# Replacements in a minibinder designed against the acetolactate synthase small subunit

The target was the small subunit of acetolactate synthase.

Target sequence: MSRHVLSVLVENEPGVLSRISGLFSGRGFNIESLNVGPTLERDVSLMTISTSAPEVIIEQIIKQLRKLVTVIKVVDMNEHKAVEREMVLVKVSAMDTSRAEILRIVDIFRCKVVDVAADELTIEATGNRDKVGAIIDLLRRFGIKEIARTGTVALKRSMQ

Starting binder sequence: SDRKITSYEDVRRAGGRVVVTIFVTIENPDGSTLHIFLRFAVDAGDAEEVIADAREFVRRLIEN

Co-folded model of the target and the binder:
Amino acid sequence: MSRHVLSVLVENEPGVLSRISGLFSGRGFNIESLNVGPTLERDVSLMTISTSAPEVIIEQIIKQLRKLVTVIKVVDMNEHKAVEREMVLVKVSAMDTSRAEILRIVDIFRCKVVDVAADELTIEATGNRDKVGAIIDLLRRFGIKEIARTGTVALKRSMQ
Amino acid sequence: SDRKITSYEDVRRAGGRVVVTIFVTIENPDGSTLHIFLRFAVDAGDAEEVIADAREFVRRLIEN
Repeated sequence: MSRHVLSVLVENEPGVLSRISGLFSGRGFNIESLNVGPTLERDVSLMTISTSAPEVIIEQIIKQLRKLVTVIKVVDMNEHKAVEREMVLVKVSAMDTSRAEILRIVDIFRCKVVDVAADELTIEATGNRDKVGAIIDLLRRFGIKEIARTGTVALKRSMQ
Repeated sequence: SDRKITSYEDVRRAGGRVVVTIFVTIENPDGSTLHIFLRFAVDAGDAEEVIADAREFVRRLIEN
């Protein structure tokens, strides 16, 4: 099992998502996150899949994706230097006794407080998988009420 | 048995196009998670069919 980040450039037309979902079924393909967003080109979207699977399964999925007519490009980011980011919003219990410590964590990790209430704070954090995971883990002991995550987005680094 | 699911869907018009946002977070009892975020824009004439495709895609990923 190894973690891969796959970048899939797709056309926004009916049926494309159904065809892609069919490839994941019954293959031991454990998706951790899936993010789809628009690109600079009209009717083209970028799908970023973070997954853990055996290497042979990853290779099979990539081959099958490349056979789809509406799939323009498939990149395994593990084969490249890449920038990977995720944004999370975390609603955390913030009682009088814990509020100051939560704010110190926010300051140390350069997060943002985006909402304040008498007994809770909402924190925005952006970073790579390790940073976002570390912040979530540090906040767990205060009580996480809600969490919203974009999942991984990735681009290849520029050649220098 | 005790999966936590947070989901949102938003469909808005923007200058002859329709912008769809679908957001799902699942926390499984074993500690594993699934995070789905879809945002795309389509011509209004294609919107209903593409939205249905996206909803079915999310449904199938959730059931996988």

All structures and effects described here were computed, and none was confirmed by experiment.

## Mutant 1

E27D/E49P/D53H was predicted to bind far worse than the starting design, which remained the reference. No reliable pose emerged. In the reference, binder Asp53 hydrogen-bonded to target Ser18 and the backbone from Gly15 to Ser18, apparently capping a target helix, a role that suits a carboxylate better than histidine. Pro49 may also have distorted the binder helix where Glu49 had met target Pro14. Binder Glu27 had no steady contact to lose.

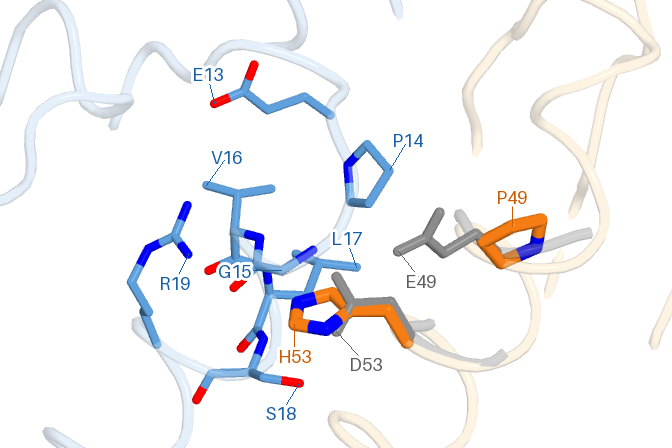
D53H and E49P overlaid on the reference pose near target Pro14 to Ser18, with old side chains gray, new ones orange and target residues blue. Throughout, dashed lines are the polar contacts of just the one model drawn; the discussion ignores those that don't recur across predictions.

## Mutant 2

Computed binding went down sharply with F37Y/L38Y/D53R, again without a reliable pose. In the reference, binder Phe37 paired its backbone with target Leu34 and Val36, and binder Leu38 rested against Val36. Tyrosines may have crowded this strand pairing, while Arg53 would bring a positive charge to a helix end that favors a negative one.

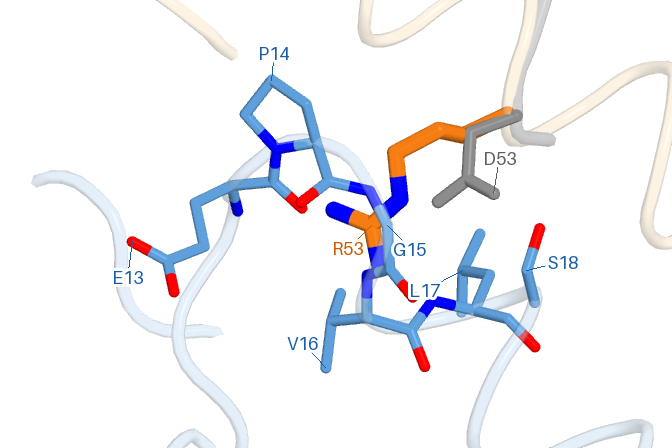
D53R overlaid on the reference pose near target Gly15 to Ser18.

## Mutant 3

L34S/F37Y/L38F was predicted to be severely damaging and could not be placed with confidence. Binder Asp53 was intact, so changes to the binder's third strand alone sufficed. Serine probably gave up the hydrophobic contact of binder Leu34 with target Ile31, while positions 37 and 38 both grew bulkier.

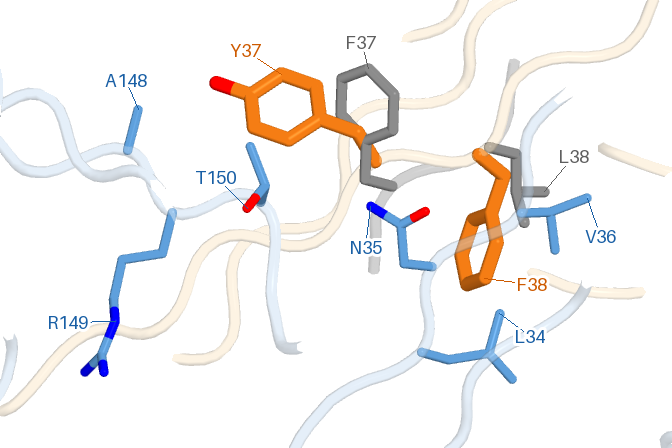
F37Y and L38F overlaid on the reference pose near target Leu34 to Val36 and Thr150.

## Mutant 4

H35A/R39H/E49A was predicted to bind far better and became the reference. Binder Ala35 kept the backbone hydrogen bonds to target Glu32 and Leu34 and the contact with Arg149, but no longer touched Ser33. Binder His39 kept its backbone pairing with target Val36 and added contact with Pro38, while binder Ala49 still met target Pro14. Shorter side chains may have let the surfaces settle together, although no single replacement could be credited.

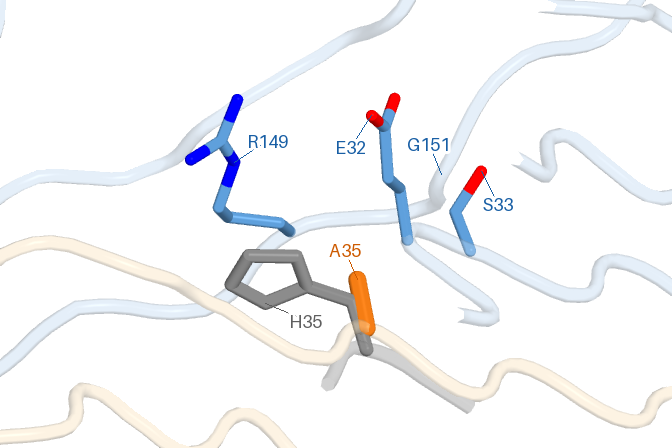
H35A beside target Glu32, Ser33 and Arg149.

## Mutant 5

D30K/F37N/F57A was predicted to impair binding greatly and was not kept. Binder Phe57 had filled a largely hydrophobic patch formed by target Leu17, Ile20, Ser21 and Leu34, whereas alanine reached only Leu17 and Ser18. New contacts from binder Arg60 and Leu61 apparently could not compensate. Binder Asn37 preserved the contacts of Phe37, and position 30 made no steady contact before or after.

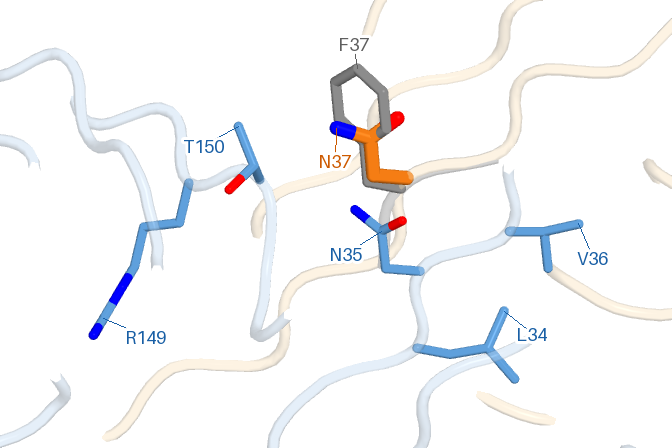
F37N beside target Leu34 to Val36 and Thr150.

## Mutant 6

F37N/F57A/I62V was predicted to bind worse than the reference. Binder Ala57 again left most of the hydrophobic patch, and Asn37 kept its backbone bonds but lost contact with target Asn35. Binder position 62 stayed clear of the target. The repeated decline implicated the shared F37N/F57A pair, without separating its members.

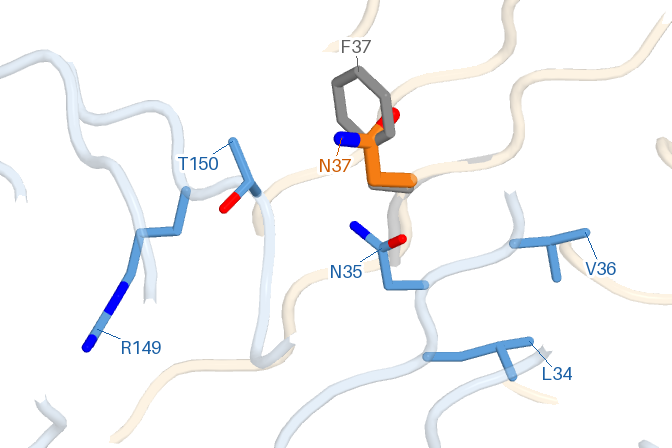
F37N among target Leu34, Asn35, Val36 and Thr150.

## Mutant 7

K4R/D30K/N64Q was predicted to be tolerated, with essentially no change, and the reference was retained. Binder Arg4 and Gln64 formed hydrogen bonds to the backbones of target Ile144 and Ile31, respectively, where the original residues had only grazed the target. Binder Lys30 made no steady contact. Such peripheral bonds may gain little over bonds to water.

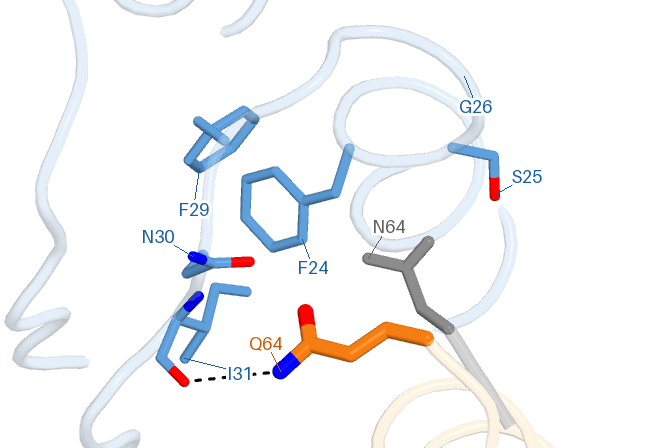
N64Q near target Phe24, Phe29 and Ile31.

## Mutant 8

Computed binding fell steeply with L38F/D46V/A54W. Binder Phe38 extended from target Val36 to Leu17 and Leu34, and binder Trp54 reached target Leu17, Val36 and Met47, where alanine had only brushed Leu17. However, binder Thr6 lost its hydrogen bond to the target Ile147 backbone, and Val46 lost a marginal contact with target Pro14. Two large rings in one region may have pushed the binder out of position.

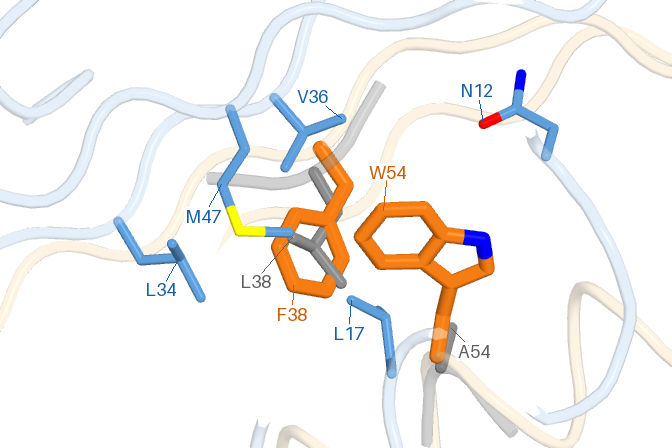
L38F and A54W near target Leu17, Leu34, Val36 and Met47.

## Mutant 9

E27Y/F37L/L38F was predicted to be strongly damaging. Binder Tyr27 gained packing and a hydrogen bond at target Ile147, Leu37 preserved the contacts of Phe37, and Phe38 again spread onto target Leu17 and Leu34. Meanwhile, binder Thr6 and Thr25 lost their hydrogen bonds to the backbones of target Ile147 and Arg149. The added bulk may have shifted the binder's sheet away from these partners.

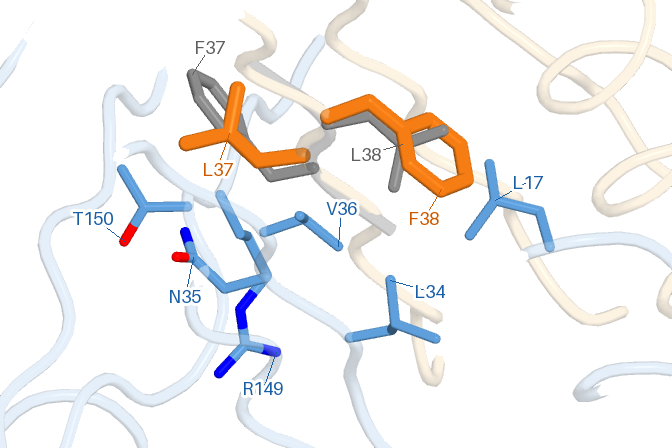
F37L and L38F near target Leu17, Leu34 to Val36 and Thr150.

## Mutant 10

T25E/T33H/A49I was predicted to bind much worse. Binder Glu25 still lay against target Ile147 and Arg149 but lost the threonine's hydrogen bond to the Arg149 backbone, a plausible cost. Binder His33 gained a hydrogen bond and packing with that arginine, and Ile49, like alanine, touched only target Pro14.

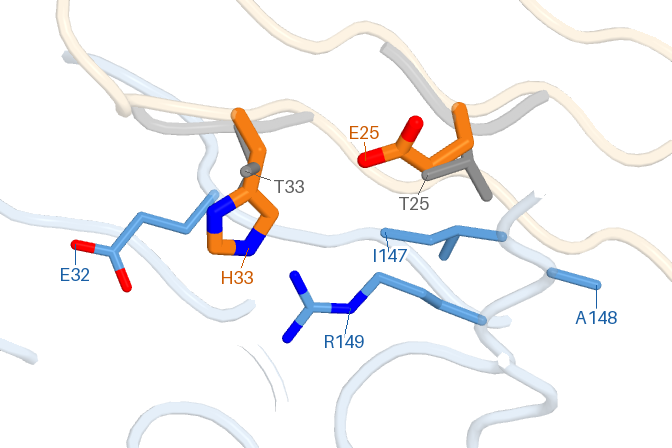
T25E and T33H near target Glu32 and Ile147 to Arg149.

## Mutant 11

A large drop in computed binding followed L38M/D43P/D53W. Binder Trp53 leaned on target Pro14 and Gly15 but made none of the aspartate's hydrogen bonds, which probably mattered most. Binder Pro43 lost the salt bridge with target Arg42, while Met38 kept the contact with target Val36.

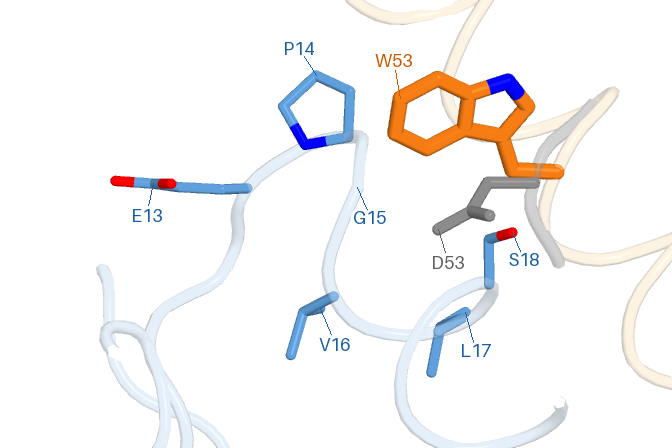
D53W beside target Pro14 to Ser18.

## Mutant 12

A41Y/V50W/L61W was predicted to impair binding. Binder Tyr41 added contact with target Pro38. Binder Trp50 spread from target Pro14 onto Asn12, Glu13, Val16 and Leu17 and hydrogen-bonded to the Asn12 backbone, while binder Trp61 exchanged target Phe24 for Ile31. Apart from the loss of Phe24, the contacts offered little explanation.

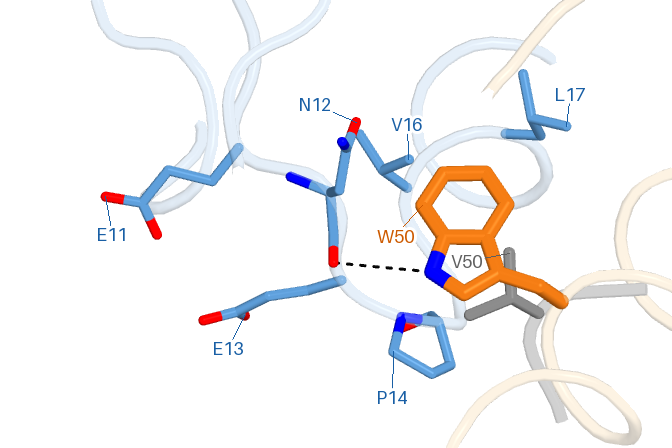
V50W near target Asn12 to Pro14, Val16 and Leu17.

## Mutant 13

Computed binding went down with R17A/A49L/R60F. Binder Ala17 lost the arginine's salt bridge with target Asp43, along with its proximity to the like-charged Arg42. Binder Phe60 extended from target Ser21 to Phe24 and Ser25, and Leu49 still met target Pro14. The lost charge pair may have contributed, but its effect was not isolated.

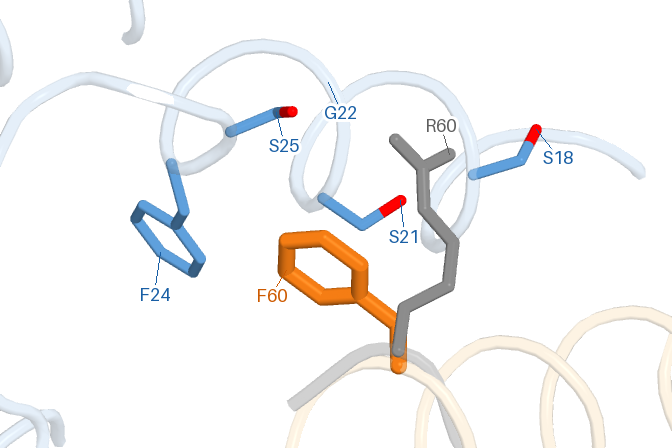
R60F beside target Ser21, Phe24 and Ser25.

## Mutant 14

A41V/A49I/D53N was predicted to bind worse. Binder Val41 added contact with target Pro38, and Ile49 stayed against target Pro14. Binder Asn53 bonded only to the Pro14 backbone, abandoning target Gly15, Leu17 and Ser18. Because asparagine matches aspartate in size, this suggested that the helix end needed the charged carboxylate.

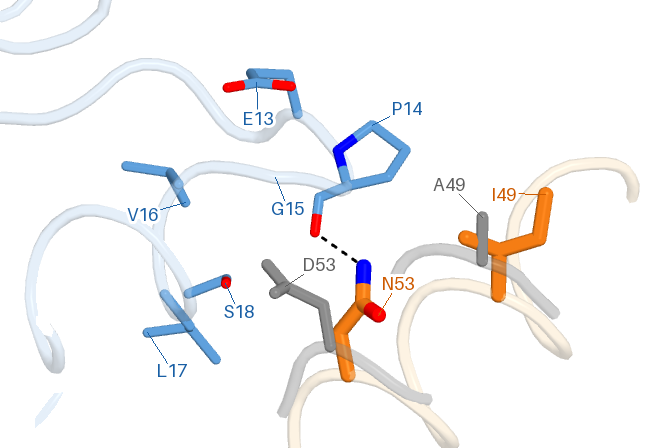
D53N and A49I near target Pro14 to Ser18.

## Mutant 15

F37I/D43E/V50L left computed binding about the same and was not adopted. Binder Ile37 reproduced the contacts of Phe37, suggesting that a ring was not essential there, and Glu43 kept the salt bridge with target Arg42. Binder Leu50 left target Pro14, and the bonds from binder Arg17 to target Asp43 and from binder Ala41 to target Asn12 disappeared. New packing by binder Phe23, Leu38 and Phe40 may have offset these losses.

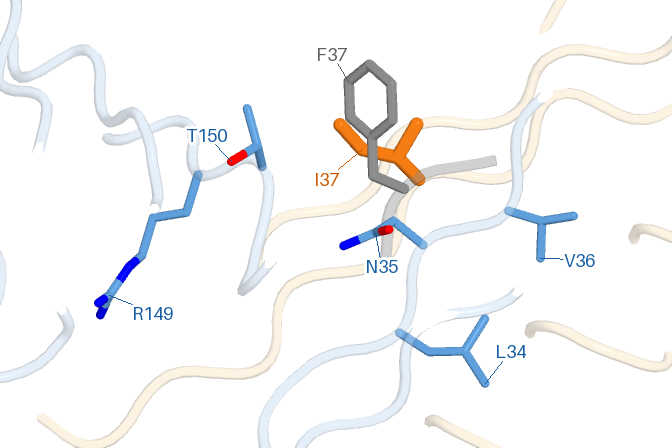
F37I beside target Leu34 to Val36 and Thr150.

## Mutant 16

T6I/L34A/H39L was predicted to be highly damaging. Binder Ile6 touched target Glu146 but, lacking a hydroxyl, lost the hydrogen bond to the Ile147 backbone. Binder Ala34 scarcely reached target Ile31, which leucine had covered. Binder Leu39 retained the contacts of histidine, so the other two replacements were the likelier causes.

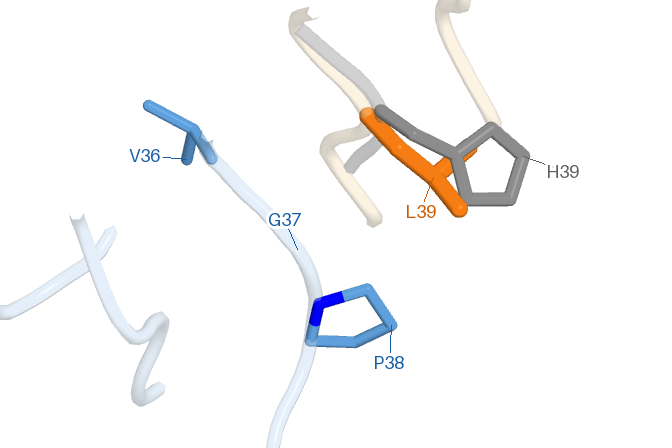
H39L beside target Val36 to Pro38.

## Mutant 17

E27L/D43R/N64Q was predicted to improve binding and became the reference. Binder Leu27 settled against target Ile144 and Ile147, a hydrophobic surface probably better suited to leucine than to glutamate. Binder Arg43 made no steady contact, giving up both the salt bridge with target Arg42 and the proximity of like charges at target Asp43. Binder Gln64 touched target Ile31 and bonded to its backbone, although N64Q had brought no net gain in mutant 7. Elsewhere, binder Pro29 gained a backbone hydrogen bond to target Arg140, and binder Thr25 lost its packing against target Arg149.

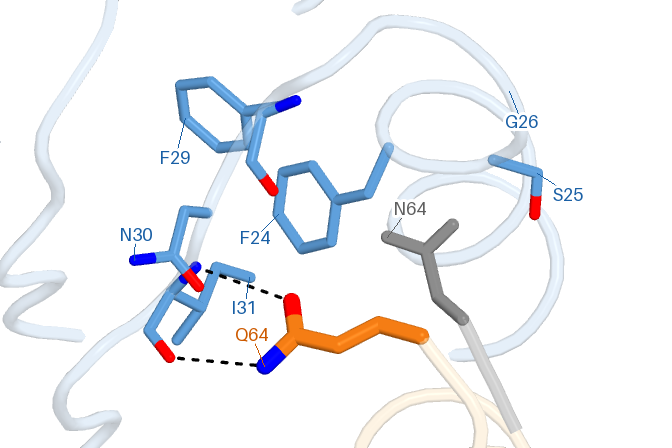
N64Q beside target Phe29 to Ile31.

## Mutant 18

R12Y/F37N/F57A was predicted to bind worse than the new reference. Binder Ala57 retained only target Leu17, losing Ile20, Ser21, Phe24 and Leu34. Nearby, binder Arg60 lost its hydrogen bond to target Ser21, and binder Leu61 left target Phe24. Binder Asn37 no longer touched target Asn35, and position 12 made no steady contact. The emptied hydrophobic patch was again a likely cause.

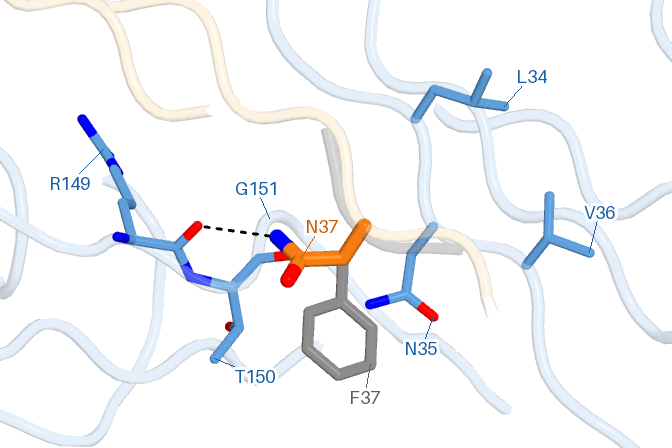
F37N near target Leu34 to Val36 and Thr150.

## The final design and what the target favored

The best design was mutant 17, which carried E27L/H35A/R39H/D43R/E49A/N64Q. It had a confidently modelled interface and was predicted to bind far better than the starting design.

Final binder sequence: SDRKITSYEDVRRAGGRVVVTIFVTILNPDGSTLAIFLHFAVRAGDAEAVIADAREFVRRLIEQ

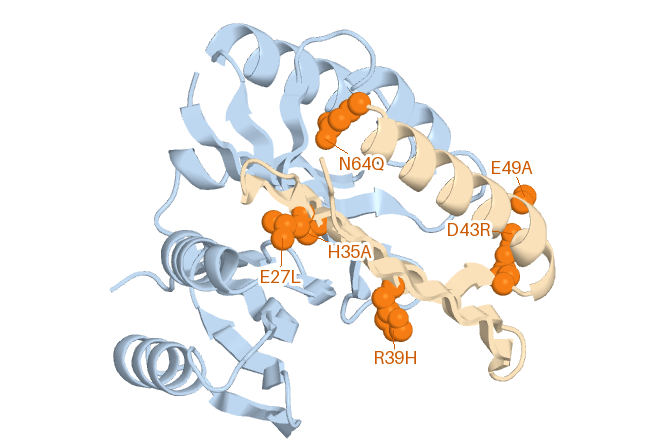
The final complex, with the target pale blue, the binder pale orange and side chains that differ from the start as orange spheres.

The predictions favored a binder strand paired with target Glu32, Leu34 and Val36 through the backbones of binder positions 35, 37 and 39. Along it, they favored leucines at 34 and 38, alanine at 35, phenylalanine or isoleucine at 37 and histidine at 39. On the binder helix, they favored Asp53 at the start of the target helix near Gly15 and Ser18, Phe57 and Leu61 over the hydrophobic patch around target Phe24, and a small Ala49 beside target Pro14. Binder Thr6 and Thr25 supplied hydrogen bonds to the target backbone at Ile147 and Arg149, and Leu27 covered target Ile144 and Ile147.

Because replacements were always combined, these preferences remained inferences. The predictions argued against replacing binder Asp53 or those two threonines, shrinking binder Leu34 or Phe57, and placing aromatic bulk at binder positions 38, 50 or 54. Additional contacts often accompanied weaker computed binding, particularly when existing hydrogen bonds were lost.